Student: What is the starting design, and how does it sit on its target?

The target is a putative integrase from Comamonadaceae, possibly a single domain of it: MTPLRQRMVDAMVTRGFAERTQESYVEAISRIARHYHRSPVLLSKDEVSAYLLHLVSTRHLTYSTMNQAACAARFLSKAASCACMTLTAALTA

The starting antibody Fv: VH: QVQLVQSGAEVKKPGASVKVSCKASGYSITDYFMHWVRQAPGQGLEWIGEFDSFLDEPNYNEKFKSKATMTVDTSTNTAYMELSSLRSEDTAVYYCASWTGGGGGLTFSYWGQGTLVTVSS VL: DIQMTQSPSSLSASVGDRVTITCSASSSVNHLYWYQQKPGKAPKLLIYDASKLQSGVPSRFSGSGSGTDYTFTISSLQPEDIATYYCQQDDDDSSTFGQGTKVEIK

Here is the predicted structure of the unmutated complex.
């Protein structure tokens, strides 16, 4: 398990997240990482926002799915102390 | 300066295995996914899979799930791909590559020099 | 899996000619790249995100398209452009290359 993934899991465990919620958040982050082929620690807020737009505009997924990805990204940025990853105001909509 | 250096050419008999190495310099392999691509003689490029540096696990093209095994050694900054149960149709040049998608302004595509694997009786 | 159909499979043109290569995907793609490969060498990225020119690549190379249909153009073919060209789609789950277009000088 990578240091970033471990930090994210630890933060979810200490907040009492259900196991299925933890799996959903890790999956959401892994999909962002696959979209760009790099560690989430290297992603900018503009890149996260572009990915979220891609989910609804290109993949035609629901806003509920996009909001789940946005929540996971916001959690990672805040709880895992990912200094390189900055969430945008678009993630709070 | 980013560089991917692969192990040398291999000649194998059908049924054998081969392990190709790809040593990265100029960046950490934990930062970017490592891809593997093959090219049979006179043929096009075929994506074998990628190593996901967030999940710490491979993501294979379905065609190669039973053929390829991808691993990384972060202490030596080296990626590996093992091919099992080699057949003559596995004769190809095998590339490692690191690329990143568009967006944010950081875009690159770096390729190793290729490793020829020849499978013959 | 997204299949990429590249056309033509080969072409022959004179120095200075405009060369056009097309790539069609079986469904919409996330990222579309164009590569140049010379014999015995690894592929070299020319165009990323369908239309953006990679640093250090001459401006005679360009790309366009969206959705499923993409075009790569060399505005004025040069002798050093003899190579095989590939499109590549790259989505969240997989990556697929077109079969390649071999470009030769008459």
């Amino acid at each position: 398990m990578t240091p970033l993934r471990q930090r994210m899991v630890d933060a979810m465990v200490t907040r009492g997240f259900a196991e299925r919620t933890q799996e959903s958040y890790v999956e959401a982050i892994s999909r962002i990482a696959r979209h760009y082929h790099r560690s989430p620690v290297l992603l900018s807020k503009d890149e996260v926002s572009a990915y979220l737009l891609h989910l609804v505009s290109t993949r035609h997924l629901t806003y509920s799915t996009m909001n789940q990805a946005a929540c996971a990204a916001r959690f990672l940025s805040k709880a895992a102390s990912c200094a390189c990853m900055t969430l945008t105001a678009a993630l709070t909509a | 300066q980013v560089q991917l250096v692969q192990s040398g050419a291999e000649v194998k008999k059908p049924g054998a295995s081969v392990k190709v190495s790809c040593k990265a310099s100029g960046y950490s392999i934990t930062d970017y996914f490592m891809h593997w691509v093959r090219q049979a003689p006179g043929q096009g490029l075929e994506w074998i899979g990628e190593f996901d540096s967030f999940l710490d696990e491979p993501n294979y093209n379905e065609k190669f799930k039973s053929k390829a095994t991808m691993t990384v050694d972060t202490s030596t900054n080296t990626a590996y791909m093992e091919l099992s149960s080699l057949r003559s149709e596995d004769t190809a040049v095998y590339y490692c590559a690191s690329w990143t998608g568009g967006g944010g302004g950081l875009t690159f595509s770096y390729w190793g020099q290729g490793t020829l694997v020849t499978v013959s009786s | 899996d997204i299949q990429m159909t590249q056309s033509p499979s080969s072409l022959s043109a004179s120095v200075g000619d405009r060369v056009t290569i097309t790539c069609s995907a079986s469904s919409s793609v996330n990222h579309l790249y164009w590569y140049q490969q010379k014999p015995g060498k690894a592929p070299k990225l020319l165009i990323y995100d369908a239309s953006k020119l990679q640093s250090g690549v001459p401006s005679r190379f360009s790309g366009s398209g969206s959705g499923t249909d993409y075009t790569f153009t060399i505005s004025s073919l040069q002798p050093e452009d003899i190579a095989t060209y590939y499109c590549q789609q790259d989505d969240d789950d997989s990556s697929t290359f077109g079969q390649g277009t071999k470009v030769e000088i008459k």

Tutor: Binder residues carry HC or LC, for heavy or light chain, and unlabelled residues are the target's. Numbering is sequential along each chain. All structures and binding effects here are inferred by computation, not observed.

The antibody gathers around the target loop containing His37, which meets HC Phe33, HC His35, HC Glu50, HC Trp99 and LC Asp90. HC Phe54 lies against a patch including Leu4, Ile29 and Pro40, while light-chain aspartates pair with Arg34 and Arg59. Each step is compared with the parent, the best design so far.

Student: What does HC Y32L + HC G104H do?

Tutor: Predicted affinity is essentially unchanged, so the parent stays. HC Tyr32 in CDR-H1 rests against Arg38 and Leu42, whereas leucine only grazes Ser39. The new CDR-H3 histidine just reaches Glu47. Some backbone hydrogen bonds disappear and another forms, with no clear net effect.

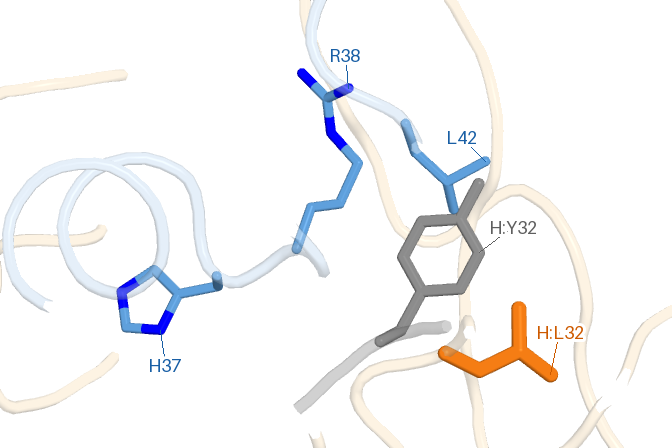
HC Y32L near His37, Arg38 and Leu42, with the old side chain gray, the new one orange and target residues blue. Each close-up shows one of several predicted models, with close polar atoms joined by dashes; some don't hold up in repeat predictions, and the text doesn't count them.

Student: And HC F33W + LC D90E?

Tutor: The pair is predicted to impair binding. Tryptophan keeps most of the phenylalanine's contacts but loses Arg38, and the CDR-L3 glutamate still bonds to His37. Nearby, HC Glu50 and HC Thr100 lose hydrogen bonds to the target loop, suggesting that the two larger residues unsettle its fit.

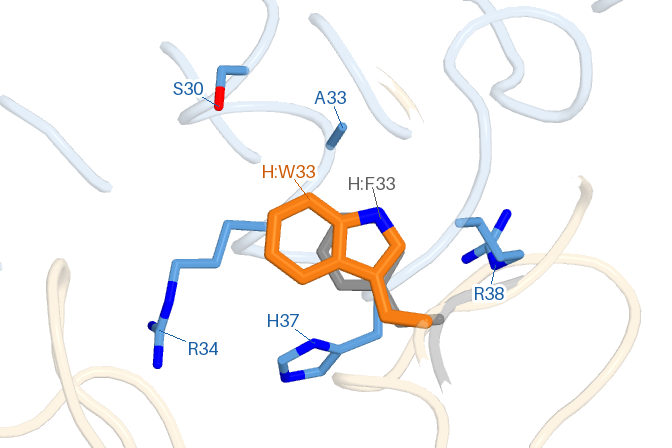
HC F33W with Ala33, Arg34, His37 and Arg38.

Student: What about HC L55K + HC G103P?

Tutor: Predicted affinity increases, and this becomes the parent. In CDR-H2, lysine gives up the leucine's packing against Arg5 but keeps the backbone bond and adds a salt bridge to Glu27. In CDR-H3, proline lies against Tyr36, Glu47 and Ala50, where glycine hardly made contact. Charge pairing and a stiffer loop could both contribute.

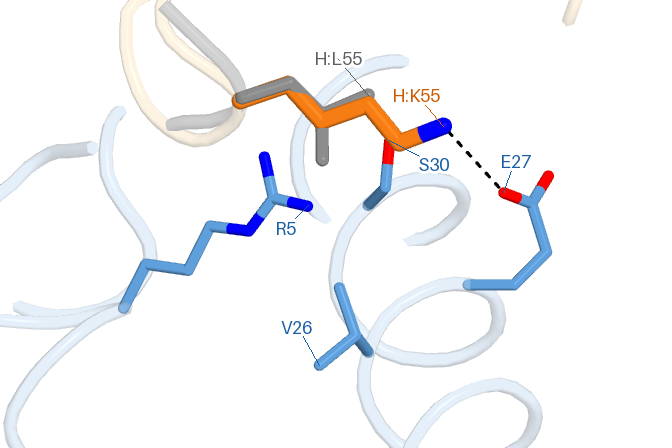
HC L55K with Arg5, Val26, Glu27 and Ser30.

Student: How does HC Y32F + HC F54L + HC P103M fare?

Tutor: It is disfavored by the calculation. HC Phe32 loses Leu42, HC Leu54 no longer reaches Pro40, and HC Met103 contacts Glu47 but not Tyr36 or Ala50. Each replacement covers less of the target, which may explain the decline.

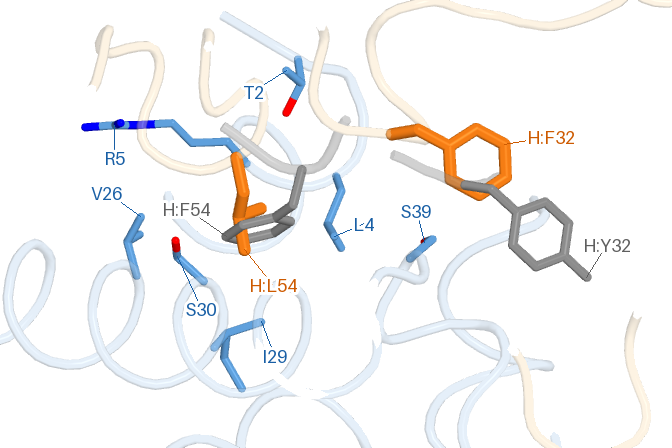
HC F54L + HC Y32F with Leu4, Arg5, Ile29, Ser30 and Ser39.

Student: What happens with HC D31W + HC D56N + HC T100V?

Tutor: Predicted affinity falls sharply. HC Trp31 simply repeats the aspartate's contacts with Ser39 and Leu42, and HC Asn56 loses a faint touch on the target's N-terminus. Valine resembles threonine but lacks its hydroxyl, and the hydrogen bonds from HC position 100 to Arg38 and the Tyr36 backbone vanish. That is the likeliest cost, though it isn't isolated.

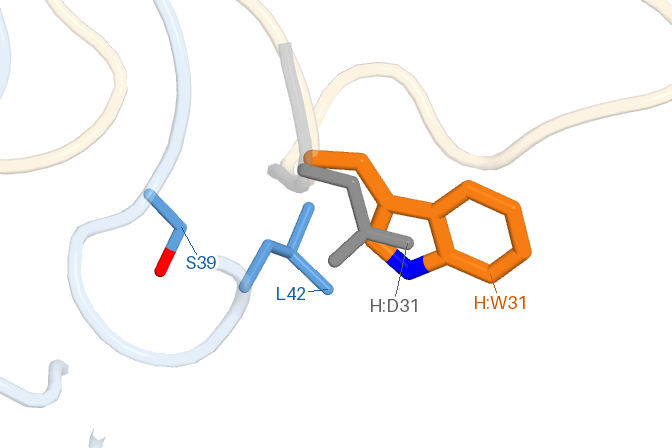
HC D31W beside Ser39 and Leu42.

Student: And HC N59F + HC T100S + LC H31R?

Tutor: This design is predicted to bind more tightly and becomes the parent. HC Phe59 in CDR-H2 settles against Arg34, which asparagine only brushed, and aromatic rings often suit arginine's flat, charged end. HC Ser100 preserves both of the threonine's hydrogen bonds, while LC Arg31 in CDR-L1 keeps the bond to the His35 backbone. The credit can't be divided among them.

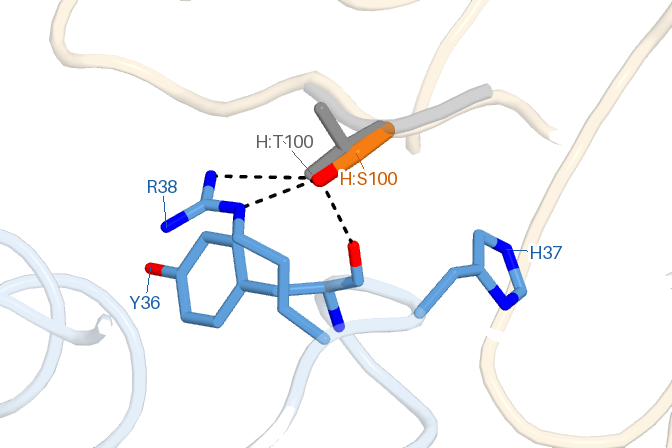
HC T100S with Tyr36, His37 and Arg38.

Student: What does HC D31E + LC D90N + LC D91S give?

Tutor: A large decrease in predicted affinity. HC Glu31 behaves like the aspartate, and LC position 91 has only marginal contact either way. LC Asn90, however, loses the hydrogen bond and packing with His37. A carboxylate may hold that histidine better than an amide does, and removing two negative charges near a basic surface could add to the cost.

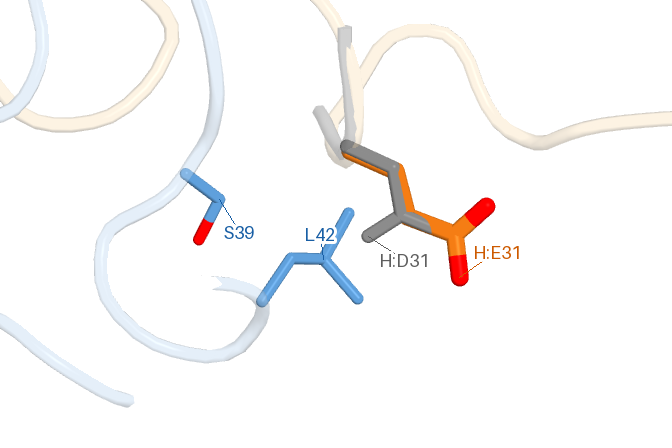
HC D31E beside Ser39 and Leu42.

Student: What about HC F33Y + HC D52V + HC G105R?

Tutor: Predicted affinity rises, making this the parent. HC Arg105 reaches from CDR-H3, where glycine had no steady contact, to form a salt bridge with Glu47 and a hydrogen bond to the Leu42 backbone. These plausibly outweigh its closeness to the like-charged Arg38. HC Tyr33 keeps the loop contacts but leaves Arg34. HC Val52 stays against Arg34, giving up the aspartate's salt bridge there and its bond to Ser30.

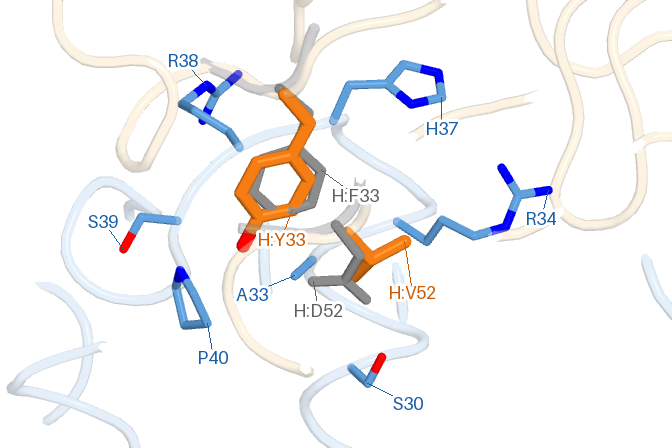
HC F33Y + HC D52V with Ser30, Ala33, Arg34, His37 and Arg38.

Student: How about HC V52F + HC S100T + LC D93W?

Tutor: That is predicted to bind much more weakly, despite new contacts. HC Phe52 reaches Ala33, Arg38, Ser39 and Pro40, while HC Tyr33 loses Arg38 and Ser39, as though displaced. HC Glu50 also loses its bond to His37. HC Thr100 retains the serine's hydrogen bonds, and LC Trp93 trades a negative charge for packing on Arg59. Crowding is a plausible cause.

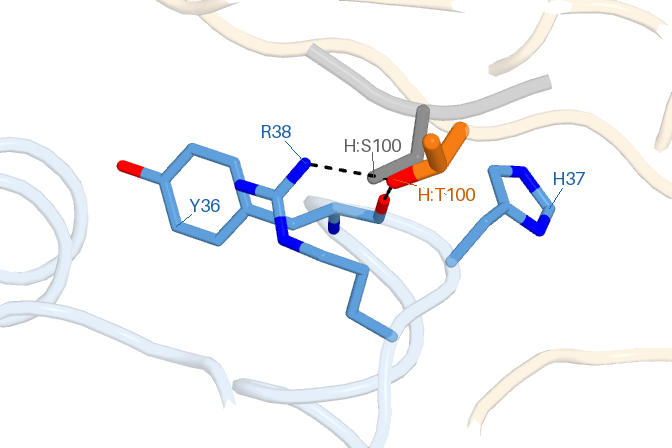
HC S100T with Tyr36, His37 and Arg38.

Student: And HC S100G + HC R105W + LC H31S, or rather R31S in this parent?

Tutor: Predicted affinity decreases. HC Gly100 loses the bonds to Tyr36 and Arg38. HC Trp105 rests on Tyr36 but cannot pair with Glu47, and LC Ser31 seems too short to reach His35. Several polar links go together, so their individual worth is unclear.

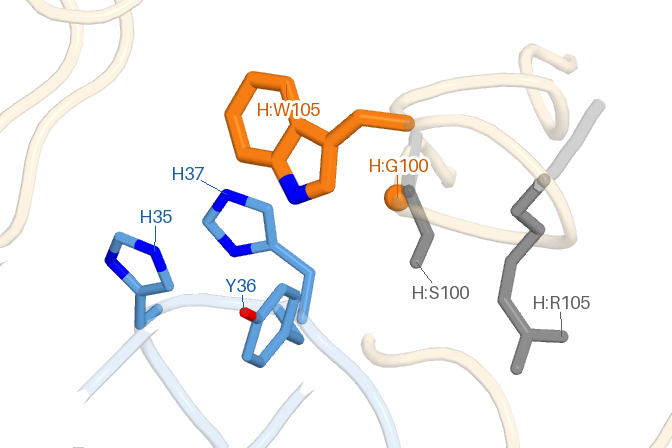
HC R105W + HC S100G near His35, Tyr36 and His37, with the old binder overlaid on the new pose.

Student: What follows from HC T30L + HC F54Q + LC D93W?

Tutor: The calculation strongly disfavors it. HC Phe54 covers Leu4, Arg5, Val26, Ile29, Ser30 and Pro40, but glutamine keeps only Pro40, probably a poor exchange on such a nonpolar patch. HC Leu30 merely skims the target. LC Trp93 again meets Arg59, and since both designs containing it fare badly, it may share the blame.

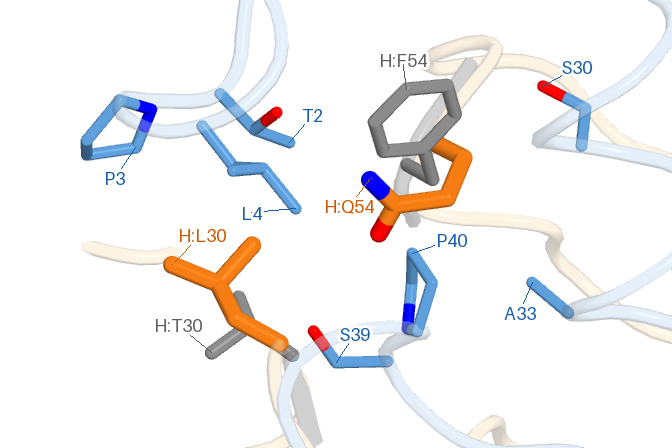
HC F54Q + HC T30L with Thr2, Leu4, Ser30, Ser39 and Pro40.

Student: What about HC F54M + HC F59Y + LC D91Y?

Tutor: These edits are predicted to impair binding. Methionine keeps Ile29, Ser30 and Pro40 and gains a backbone bond to Thr2, but loses Leu4, Arg5 and Val26. It seems to fill the patch less well than a ring. HC Tyr59 stays against Arg34, and LC Tyr91 adds contact with Arg59 while removing a negative charge.

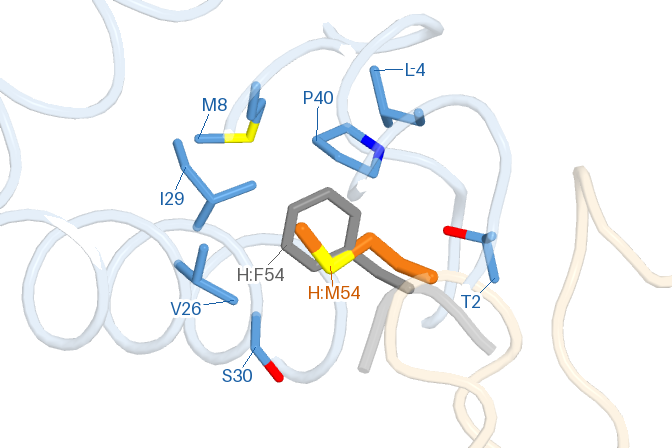
HC F54M with Thr2, Leu4, Val26, Ile29, Ser30 and Pro40.

Student: And HC V52R + HC S53Y?

Tutor: Predicted affinity falls steeply. HC Arg52 still lies against Arg34, but now brings like charges together, and HC Phe59 loses its contact there. HC Tyr53, like the serine, scarcely reaches Thr2. Repulsion and bulk beside Arg34 are reasonable suspects.

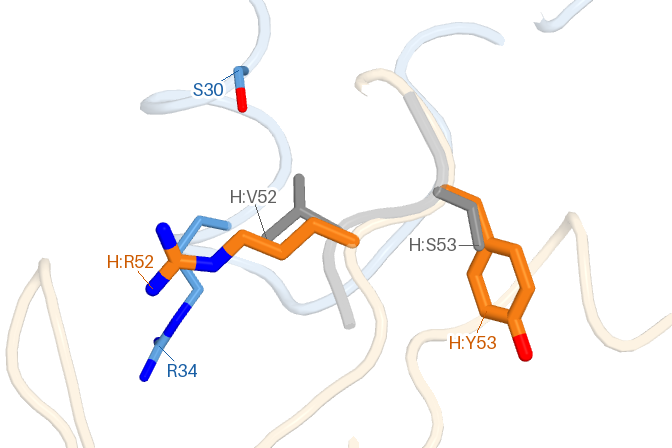
HC V52R + HC S53Y near Ser30 and Arg34.

Student: What does HC K55Y + HC G102W + HC P103Y do?

Tutor: The design is predicted to bind more weakly. HC Tyr55 gains Val26 but forfeits the Glu27 salt bridge. HC Trp102 meets Arg38 as HC Arg105 loses it, and HC Tyr103 spreads over Asp46, Glu47 and Ala50. The added aromatic contact apparently does not repay what is lost.

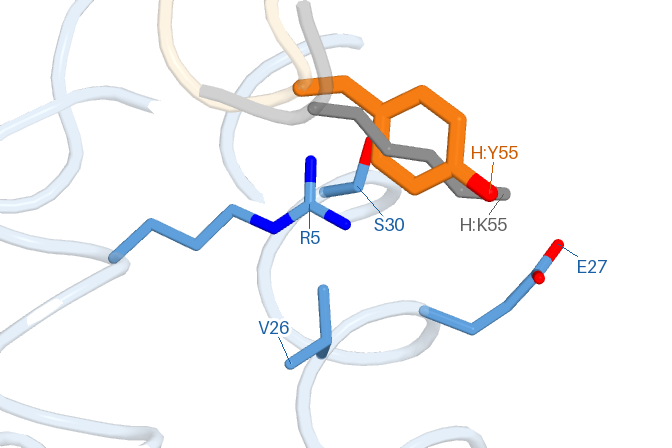
HC K55Y with Arg5, Val26, Glu27 and Ser30.

Student: How does HC V52L + HC S53Y + LC D90Y compare?

Tutor: It is disfavored by the calculation. HC Leu52 contacts Arg34 as valine does, and HC Tyr53 now rests on Thr2. LC Tyr90 touches His37 without the aspartate's hydrogen bond, and LC Arg31 loses a bond to His35. Weaker polar contact with these histidines may be responsible.

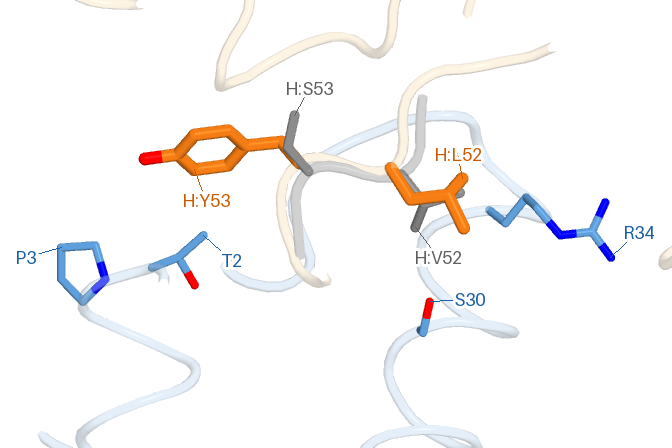
HC V52L + HC S53Y with Thr2, Pro3, Ser30 and Arg34.

Student: And HC Y33P + HC F59N + HC R105G?

Tutor: Predicted affinity decreases greatly. HC Pro33 keeps only packing with His37 and, lacking an amide hydrogen, cannot donate a backbone hydrogen bond. The two reversions give up the packing on Arg34 and the links to Glu47 and Leu42. HC Glu50 also lets go of His37, so the losses span much of the interface.

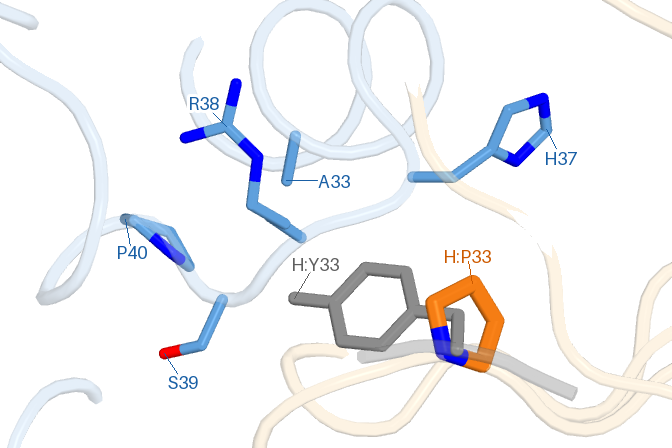
HC Y33P with Ala33, His37, Arg38, Ser39 and Pro40.

Student: What about HC E50R + HC S100G?

Tutor: It is predicted to impair binding severely, and no reliable pose emerges, so the new contacts are unknown. In the parent, HC Glu50 pairs with Arg34 and bonds to His37, while HC Ser100 bonds to Tyr36 and Arg38. Reversing that charge and removing that hydroxyl would plausibly disrupt both attachments.

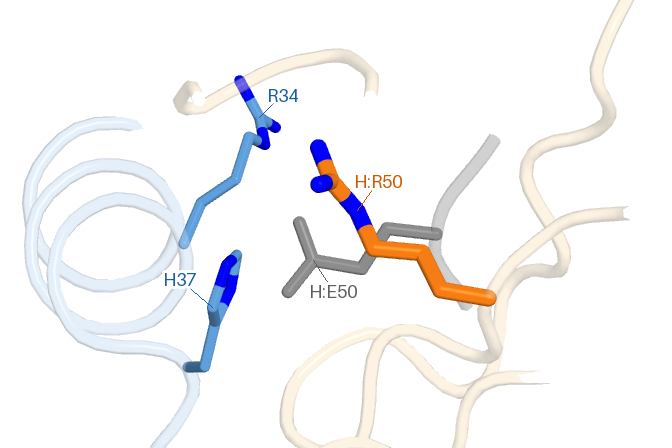
HC E50R near Arg34 and His37.

Student: Which design comes out best, then?

Tutor: The one carrying HC F33Y + HC D52V + HC L55K + HC N59F + HC T100S + HC G103P + HC G105R + LC H31R. It is predicted to bind far more tightly than the start, with a confidently modelled interface.

Its sequence: VH: QVQLVQSGAEVKKPGASVKVSCKASGYSITDYYMHWVRQAPGQGLEWIGEFVSFKDEPFYNEKFKSKATMTVDTSTNTAYMELSSLRSEDTAVYYCASWSGGPGRLTFSYWGQGTLVTVSS VL: DIQMTQSPSSLSASVGDRVTITCSASSSVNRLYWYQQKPGKAPKLLIYDASKLQSGVPSRFSGSGSGTDYTFTISSLQPEDIATYYCQQDDDDSSTFGQGTKVEIK

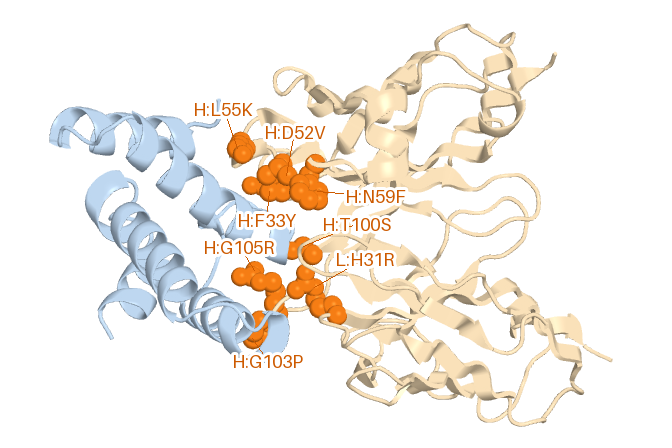
The whole final complex, with the target pale blue, the binder pale orange and side chains that differ from the start as orange spheres.

Student: So what does this target want from a binder?

Tutor: The predictions favor a close fit around His37: tyrosine or phenylalanine at HC 33, glutamate at HC 50, aspartate at LC 90, and a small hydroxyl side chain at HC 100 for Tyr36 and Arg38. They favor phenylalanine at HC 54 on the Leu4, Ile29 and Pro40 patch, and an aromatic ring at HC 59 with a compact residue at HC 52 against Arg34. Positive residues at HC 55 and HC 105 suit Glu27 and Glu47, with proline at HC 103 alongside, while LC Arg31 and LC Asp92 engage His35.

They disfavor positive charge beside Arg34, bulk at HC 52, proline at HC 33, losing the HC 100 hydroxyl and stripping aspartates from CDR-L3. Because every step combines edits, these preferences remain inferences about the individual positions.